# Mutating a minibinder against a DUF2507 protein

The target was a DUF2507 domain-containing protein from Bacilli.

Target sequence: MDVKFYSTAVEHNNLGTTLGSSILRDALLPDLVGTDNTILYWAGKRLARNFPLAKDEDLPVFFEKANWGYLKRVKSKMNRQVFELSGPIVEIRKKINSKCEFLLEAGFIAETIQNQSGFTSEAVIDTETSRGNSVFITVQVDQRDPVDLNTIPDKDLLNPSREEL

Starting binder sequence: SSPEFEAVAKKIKEMLKDPANKGNPELARLMEELEELAKKSGDIEENFEVMKKERNYLKLQSQ

Folding the sequences together gives this model.
């Protein structure tokens, strides 16, 4: 990390990012996991088990509340869904670190889709289409591989889309 | 999928069936090789297969 990291993060404080959150997500966490950052994907799946979302529309709202970016489903088929992750935080993270990754976010999406669909789901980031200001995440839903869902009581589900009331 | 990727994937599948391979360094090396092959090819189907193998690998290590 260098002076460009610091100045970029401080410059964008008013966009829902703080220097502290940038240090944690883009400096400390990569340093802790080391060169094999694939563990971040599995950590993302673990987070989704601890933050179980009730409905499909909860993903975009959770992403905004967590300041992970603007999440939009751009293609949806029975076995495959494609998400676009965009917005100021995504642009800032790409600008700070040319090797920034979004594996934590991808794992969170995959596990959420798995828990909601009932079928094993995994995600891959599409590096060709993700060269610009957006990140594209493809989730494969394997309809031949059902998961044995432990019932999560309704009281433990998060409902960020209902929060207006 | 490339023939090289398929050969490594098949060997990993066989080794994952045997609980004695928990902590086996050869299995760990093959998992790394599979990841590298999928990254080099950029084939989305190979990358999904890597994620499925890694899931099962982690399940084995947790037993």
């Amino acid at each position: 990390m260098d002076v460009k990291f610091y100045s970029t993060a401080v410059e964008h404080n008013n966009l829902g990012t703080t220097l502290g959150s940038s240090i944690l997500r883009d400096a400390l966490l990569p340093d802790l996991v080391g060169t094999d950052n694939t563990i971040l994907y599995w950590a993302g799946k673990r987070l989704a088990r601890n933050f179980p979302l009730a409905k499909d529309e909860d993903l975009p709202v959770f992403f905004e509340k967590a300041n992970w970016g603007y999440l939009k489903r751009v293609k949806s088929k029975m076995n495959r869904q494609v998400f676009e992750l965009s917005g100021p935080i995504v642009e800032i993270r790409k600008k700070i670190n040319s090797k920034c990754e979004f594996l934590l976010e991808a794992g969170f999406i995959a596990e959420t889709i798995q828990n909601q669909s009932g079928f094993t789901s995994e995600a891959v980031i599409d590096t060709e289409t993700s060269r610009g200001n957006s990140v594209f995440i493809t989730v494969q839903v394997d309809q031949r591989d059902p998961v044995d869902l432990n019932t999560i009581p309704d009281k433990d589900l998060l409902n960020p889309s209902r929060e207006e009331l | 999928s490339s023939p090289e990727f398929e050969a490594v994937a098949k060997k990993i599948k066989e080794m994952l069936k045997d609980p004695a391979n928990k902590g086996n360094p050869e299995l760990a090396r093959l998992m790394e090789e599979l990841e590298e092959l999928a990254k080099k090819s950029g084939d989305i189907e190979e990358n999904f297969e890597v994620m499925k193998k890694e899931r099962n690998y982690l399940k084995l290590q947790s037993q």

Every structure and binding outcome described here was predicted by computation, and none was measured.

## 1. Glu54Arg

Glu54, on the binder's third helix, lay against the target's Trp42 and hydrogen-bonded to it. Swapping in arginine brought essentially no predicted change, so the starting design remained the incumbent, the best design so far. Arg54 kept the packing without the hydrogen bond, which suggested that the bond mattered little.

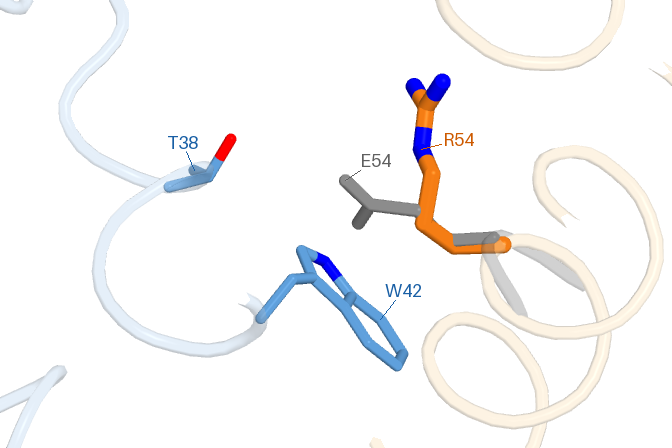
Glu54Arg, with the old side chain in gray, the new one in orange, and the target's Thr38 and Trp42 in blue. These views use one predicted model apiece and draw its polar contacts as dashes; the description keeps to bonds found in a majority of the models.

## 2. Arg55Tyr

Next door, the binder's Arg55 touched the target's Trp42 and Thr120 and formed a salt bridge with its Glu122. With Arg55Tyr, the modelled complex seemed far more loosely bound. No reliable binding pose emerged. Tyrosine can pack but lacks a positive charge, so losing the salt bridge was a likely cause.

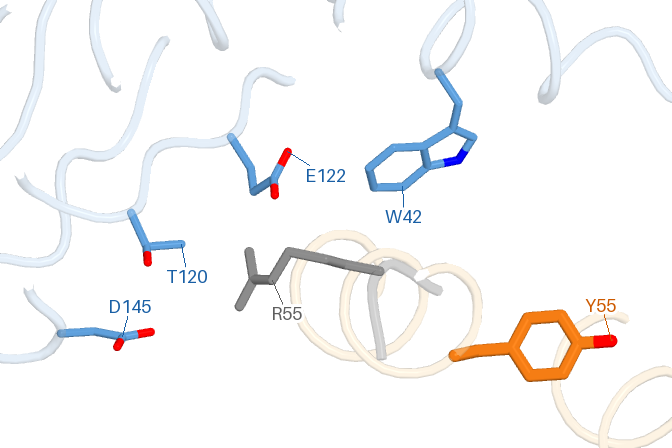
Arg55Tyr laid onto the incumbent's pose, beside target residues Trp42, Thr120, Glu122 and Asp145.

## 3. Phe48Asn

Phe48, also on helix 3, covered a patch of target strands spanning Glu122 to Val124 and Thr138 to Gln140. Versus the incumbent, the asparagine mutant was predicted to be much the weaker binder. It could not be placed with confidence, probably because a small polar amide was a poor substitute for a broad hydrophobic surface.

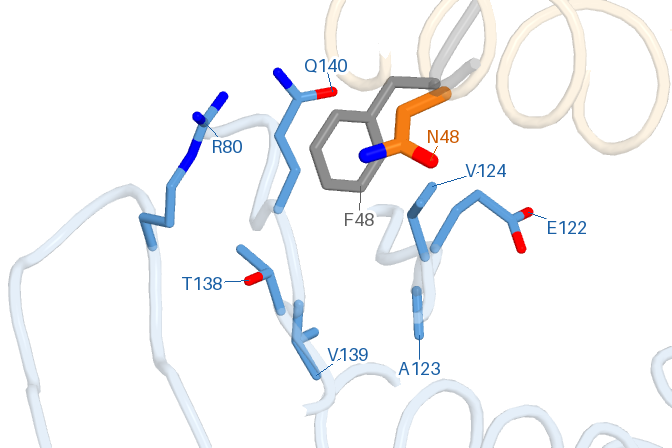
Phe48Asn overlaid on the incumbent's pose, with target residues including Ala123, Val124 and Gln140.

## 4. Leu58Arg

Farther along helix 3, Leu58 rested on the target's Trp42. Leu58Arg was a predicted improvement, and this mutant became the incumbent. Arg58 rested on the same tryptophan, so the contacts alone did not explain the gain. One possibility was the attraction between a positive charge and an aromatic ring.

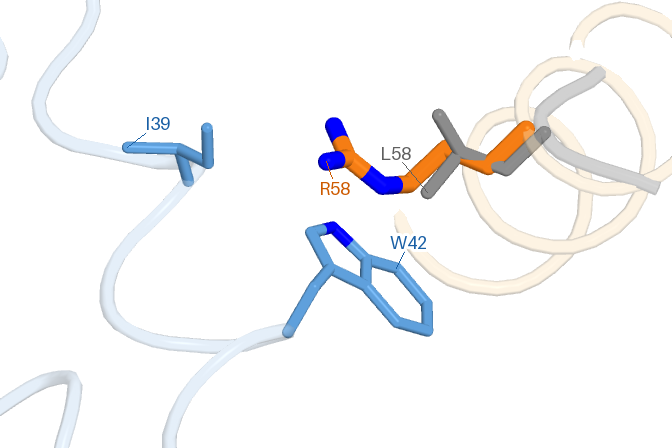
Leu58Arg beside the target's Ile39 and Trp42.

## 5. Lys52Phe

The binder's Lys52 had hydrogen-bonded to the target's Gln140 in the starting design, but had no consistent partner in the incumbent. With Lys52Phe, the computed complex looked far less tightly bound. Its pose was uncertain, leaving the cause unclear. The new ring sat one helical turn from the binder's Phe48, and the two may have crowded each other.

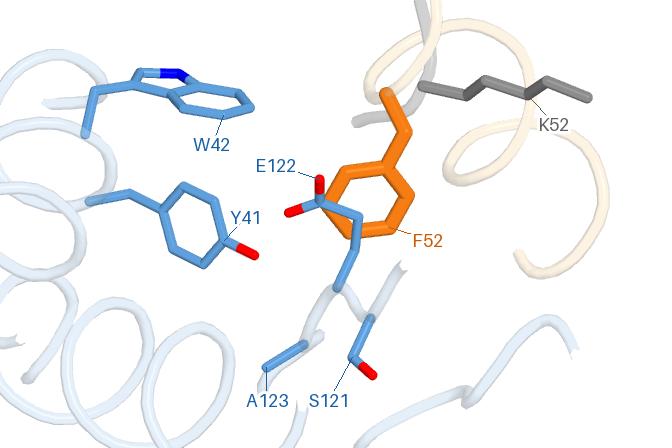
Lys52Phe laid onto the incumbent's pose, with the target's Tyr41, Trp42 and Ser121 to Ala123.

## 6. Phe48Val

In the incumbent, Phe48 touched the target's Arg80 as well as the strand patch around Val124. The valine mutant was predicted to be the weaker binder of the two. Val48 reached only the target's Val124 and Gln140, and a new salt bridge from binder Lys52 to target Asp142 did not make up the difference. Valine is hydrophobic, but was probably too short here.

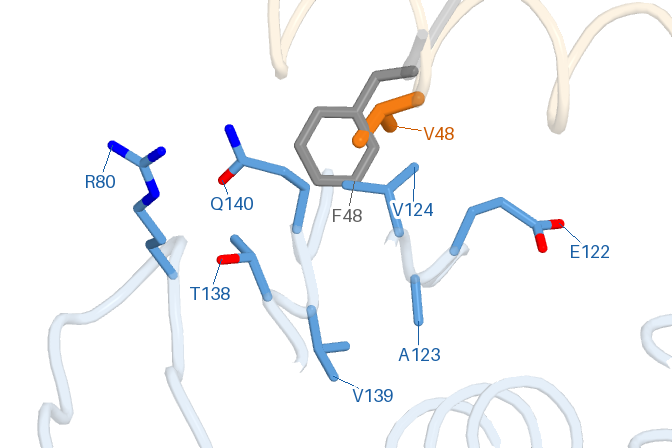
Phe48Val among the target's Arg80, Glu122 to Val124, and Thr138 to Gln140.

## 7. Phe48Asp

This mutation put a short acid in place of the same binder ring, whose target partners included Glu122 and Val124. The prediction was a large regression from the incumbent. No dependable pose was found. Burying a carboxylate is costly, and the negative charge of Glu122 may have added repulsion.

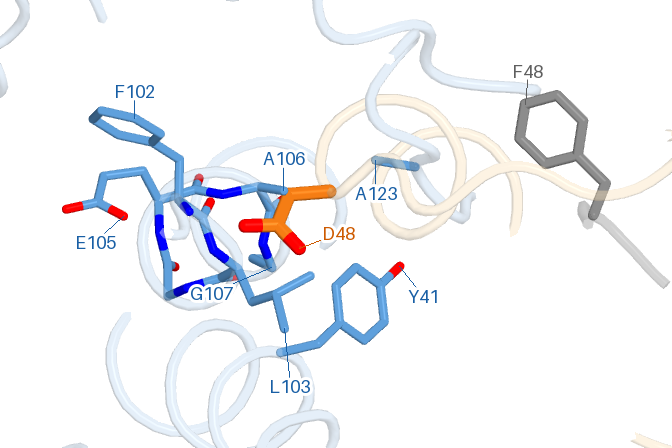
Phe48Asp overlaid on the incumbent's pose, with the target's Tyr41, Phe102 to Gly107, and Ala123.

## 8. Arg58Trp

The binder's Arg58 leaned on the target's Trp42. With Arg58Trp, the modelled complex seemed much more loosely held. The binder had no well-defined placement. Since both leucine and arginine had fared better here, the site may have needed a more flexible side chain than a bulky, rigid indole.

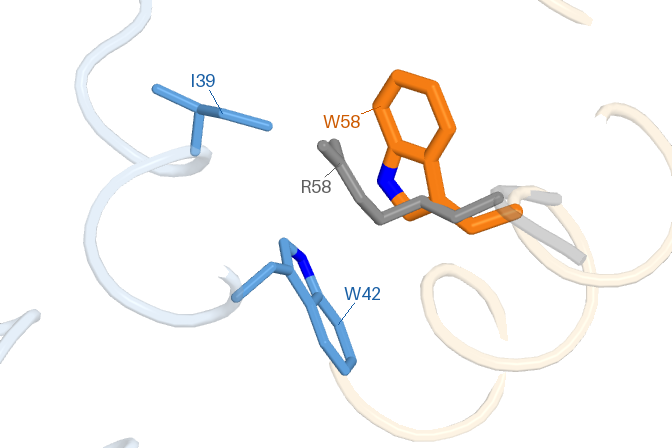
Arg58Trp next to the target's Ile39 and Trp42.

## 9. Ile44His

Ile44, near the beginning of helix 3, made contact with the target's Thr138. Versus the incumbent, Ile44His was expected to bind far more weakly. The pose was too uncertain to supply new contacts, though a flat, polar imidazole plausibly failed to reproduce isoleucine's hydrophobic packing.

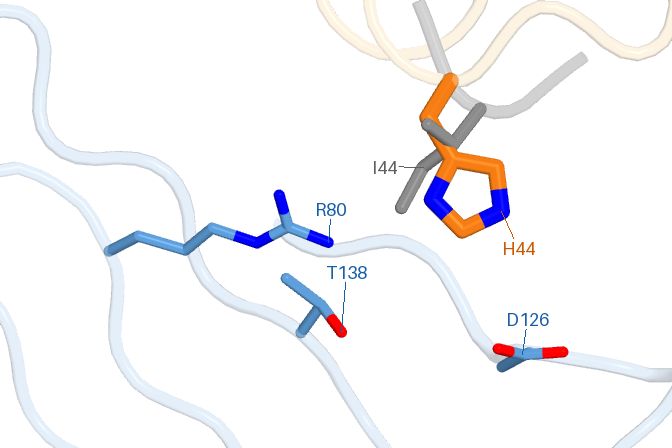
Ile44His with the target's Arg80, Asp126 and Thr138.

## 10. Phe48Asn

Asparagine again replaced the binder's Phe48 over the target's strand patch, this time in a design carrying Arg58. It was a steep predicted step down from the incumbent. Once more there was no trustworthy pose, suggesting that the gain at position 58 could not offset the loss of hydrophobic packing at 48.

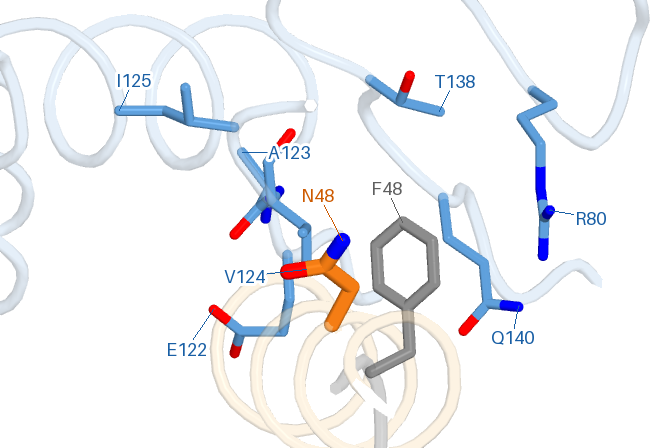
Phe48Asn laid onto the incumbent's pose, with target residues including Arg80, Val124 and Gln140.

## 11. Phe48Thr

Threonine was next to replace the binder's Phe48 against the target's Val124 and its neighbors. With Phe48Thr, the computed complex appeared far more loosely bound. Unlike the valine mutant, it had no credible pose. Threonine resembles valine with a hydroxyl in place of one methyl, so polarity probably added to the cost of being short.

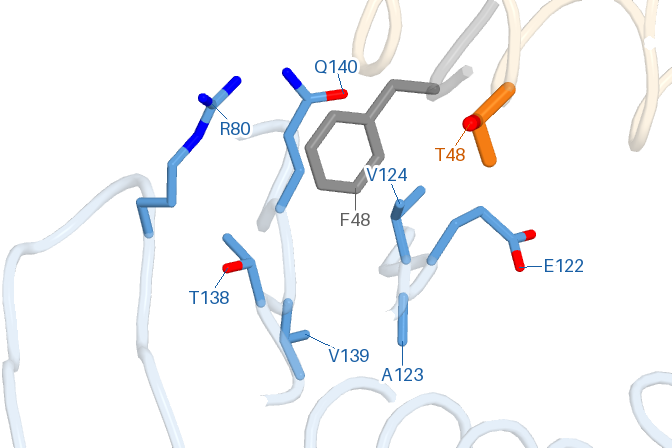
Phe48Thr overlaid on the incumbent's pose, among the target's Arg80, Glu122 to Val124, and Thr138 to Gln140.

## 12. Asn47Val

The binder's Asn47 sat against the target's Val124. Compared with the incumbent, Asn47Val was predicted to be a much weaker binder. No reliable structure showed why. Valine branches close to the backbone and tends to be unfavorable in helices, so it may have disturbed helix 3 despite having a hydrophobic partner available.

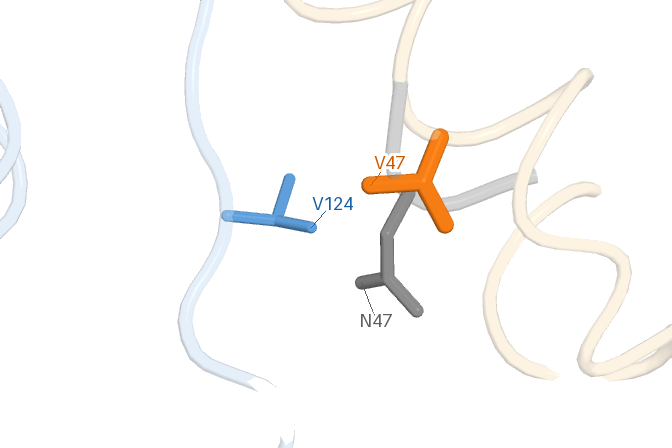
Asn47Val beside the target's Val124.

## 13. Phe48Leu

Here leucine replaced the binder's Phe48, which spread across the target's Arg80 and the strand patch. The result was a predicted improvement, and the new incumbent carried Phe48Leu + Leu58Arg.

Leu48 had a smaller footprint, on the target's Ala123, Val124 and Gln140. Elsewhere, binder Ile44 gained contact with target Asp126, while binder Arg55 added packing against target Glu122 and a salt bridge to target Asp145. Leucine is nonpolar, longer than valine and less bulky than phenylalanine, so it may have filled the site while letting the helix settle better.

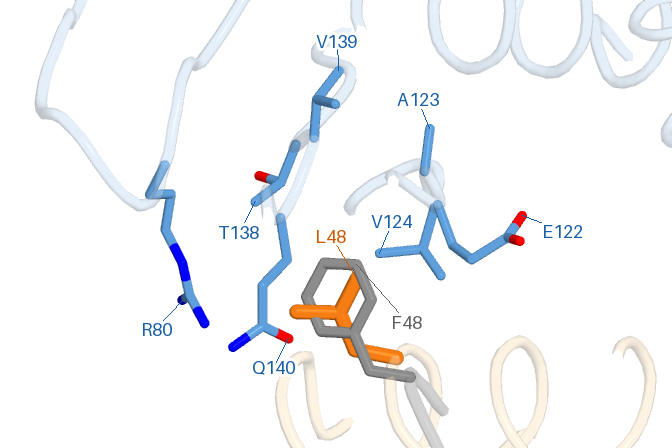
Phe48Leu with target residues including Ala123, Val124 and Gln140.

## 14. Met51Ser

The binder's Met51 reached both Tyr41 and Trp42 on a target helix and Glu122 on a target strand. With Met51Ser, the modelled complex seemed far less tightly held. Its arrangement was uncertain. Small, polar serine presumably could not span the space that methionine had filled.

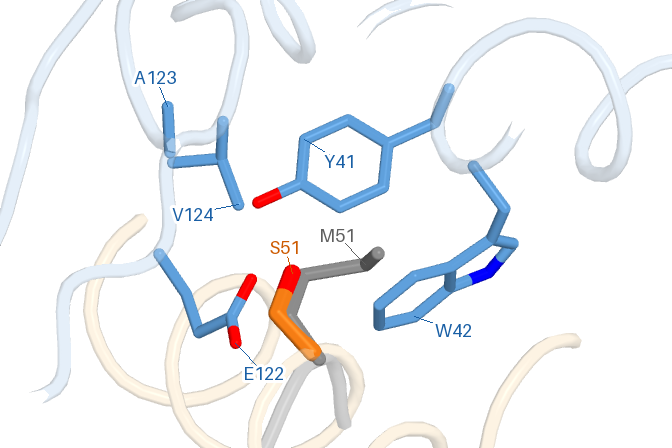
Met51Ser laid onto the incumbent's pose, with the target's Tyr41, Trp42 and Glu122 to Val124.

## 15. Gly42Asp

Gly42, in the binder loop leading into helix 3, only grazed the target's Thr127. Versus the incumbent, the aspartate mutant was predicted to be far the weaker binder. It yielded no convincing pose, and so light a contact hardly explained the loss. Glycine may have allowed a backbone turn or a close approach that aspartate could not manage.

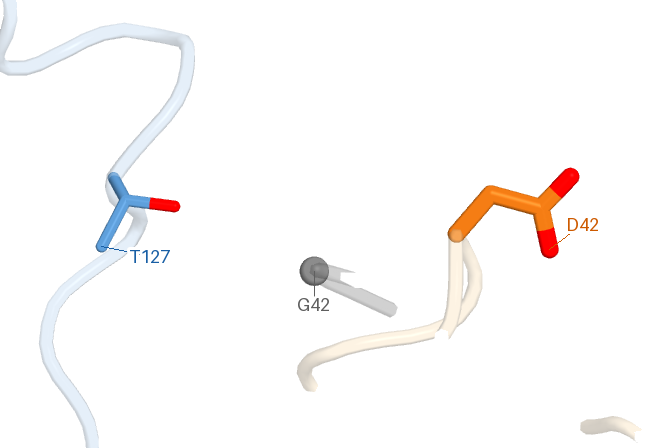
Gly42Asp overlaid on the incumbent's pose, near the target's Thr127.

## 16. Leu60Phe

Leu60, toward the end of helix 3, made no lasting contact with the target. Leu60Phe was computed to be a large regression. The mutant could not be positioned reliably, and the contacts offered no explanation. The larger ring might have upset the binder's own packing.

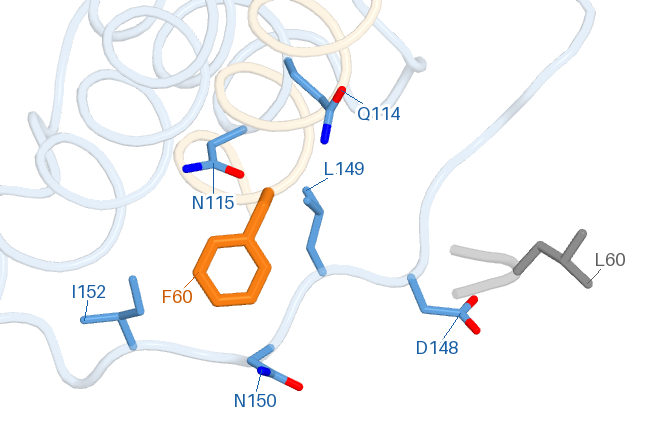
Leu60Phe laid onto the incumbent's pose, with target residues including Gln114, Asn115 and Leu149.

## 17. Lys52Phe

The binder's Lys52 still lacked a consistent target partner when phenylalanine was tried again, now alongside Leu48. With Lys52Phe, the predicted complex seemed more tightly bound, and the incumbent became Phe48Leu + Lys52Phe + Leu58Arg.

Phe52 lay across the target's Thr120, Ser121, Glu122, Gln140 and Asp142. Binder Arg55 gained a hydrogen bond to target Gln114, came close to the like charge of target Lys45, and lost its salt bridge to target Asp145. Binder Asn47 no longer touched target Val124.

The same mutation had fared very badly in mutant 5, and the two sequences differed only at position 48. Its effect therefore depended on that neighbor, most likely because leucine left room for a ring at 52 where phenylalanine had not.

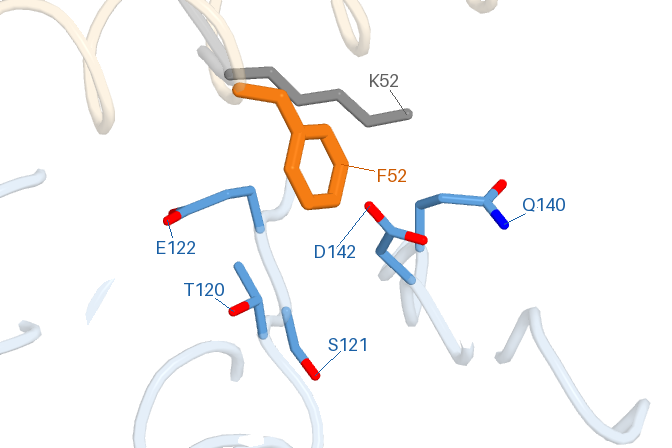
Lys52Phe with the target's Thr120, Ser121, Glu122, Gln140 and Asp142.

## 18. Met51Arg

The binder's Met51 still nestled against the target's Tyr41, Trp42 and Glu122. Next to the incumbent, Met51Arg was expected to be a far weaker binder. The pose shifted, with Arg51 touching the target's Ser117 and Phe119 and hydrogen-bonding to the Ser117 backbone. Binder Phe52 lost contact with target Ser121, and the salt bridge from binder Arg55 to target Glu122 broke. Methionine's site apparently could not accommodate a longer, charged side chain.

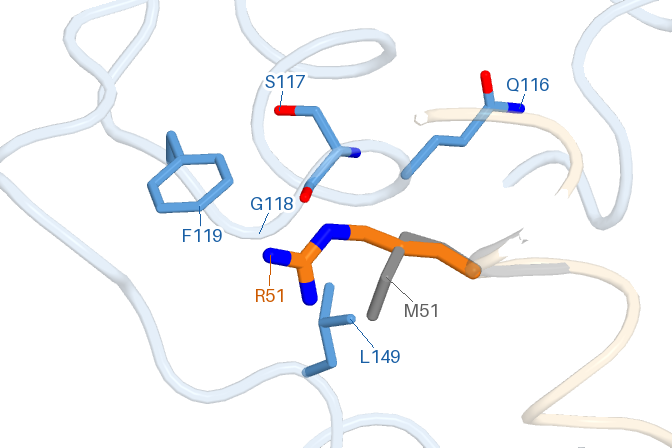
Met51Arg, with the old binder laid onto the new pose, beside the target's Gln116 to Phe119 and Leu149.

## 19. Glu54Trp

The binder's Glu54 lay against the target's Trp42. Glu54Trp made essentially no predicted difference and was not carried forward. Trp54 touched the same target residue, while binder Met51 lost its contact with it, so the ring may simply have traded one interaction for another.

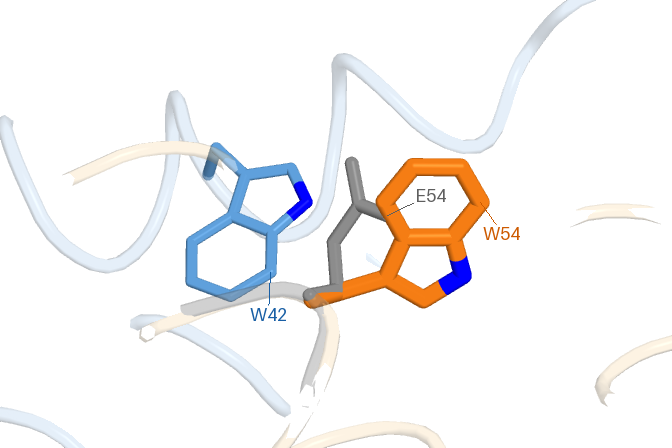
Glu54Trp beside the target's Trp42.

## What the predictions favor

The best design overall was mutant 17, Phe48Leu + Lys52Phe + Leu58Arg. It had a confidently modelled interface and was predicted to bind far better than the starting design.

Final binder sequence: SSPEFEAVAKKIKEMLKDPANKGNPELARLMEELEELAKKSGDIEENLEVMFKERNYRKLQSQ

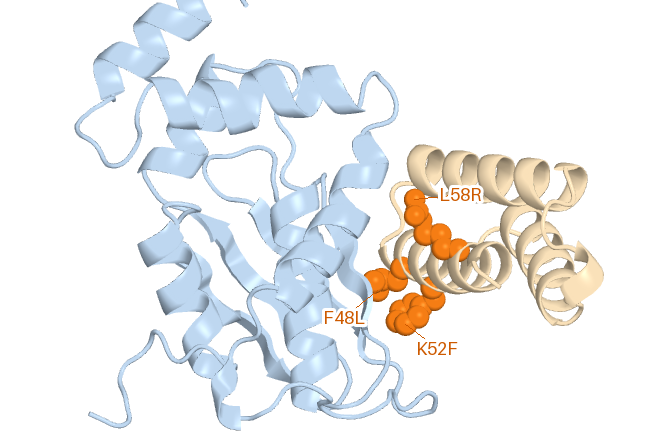
The whole final complex, with the target in pale blue, the binder in pale orange, and side chains that differ from the start as orange spheres.

The predictions favored a binder that laid helix 3 across the target's strand patch and its neighboring Trp42, with hydrophobic side chains at the center. Binder position 48 did best with leucine, followed by phenylalanine and then valine, while the polar and acidic replacements did very badly. Position 51 favored methionine over serine or arginine. Position 52 benefited from phenylalanine beside Leu48 but suffered from it beside Phe48, so those positions are best chosen together.

Around that center, the models preferred arginine at binder position 55, paired with the target's Glu122, and at 58, against the target's Trp42. Position 54 was tolerant, accepting glutamate, arginine or tryptophan about equally. At the other end of the helix, isoleucine was much preferred to histidine at 44. Binder Glu45 formed a salt bridge with target Arg80, although no mutant tested its value.

The predictions argued against short or polar side chains at binder positions 48 and 51, and against the aromatic replacements tried at 55, 58 and 60. They also favored keeping the binder's Gly42 and Asn47 over aspartate and valine respectively: a residue with little target contact was not necessarily free to change.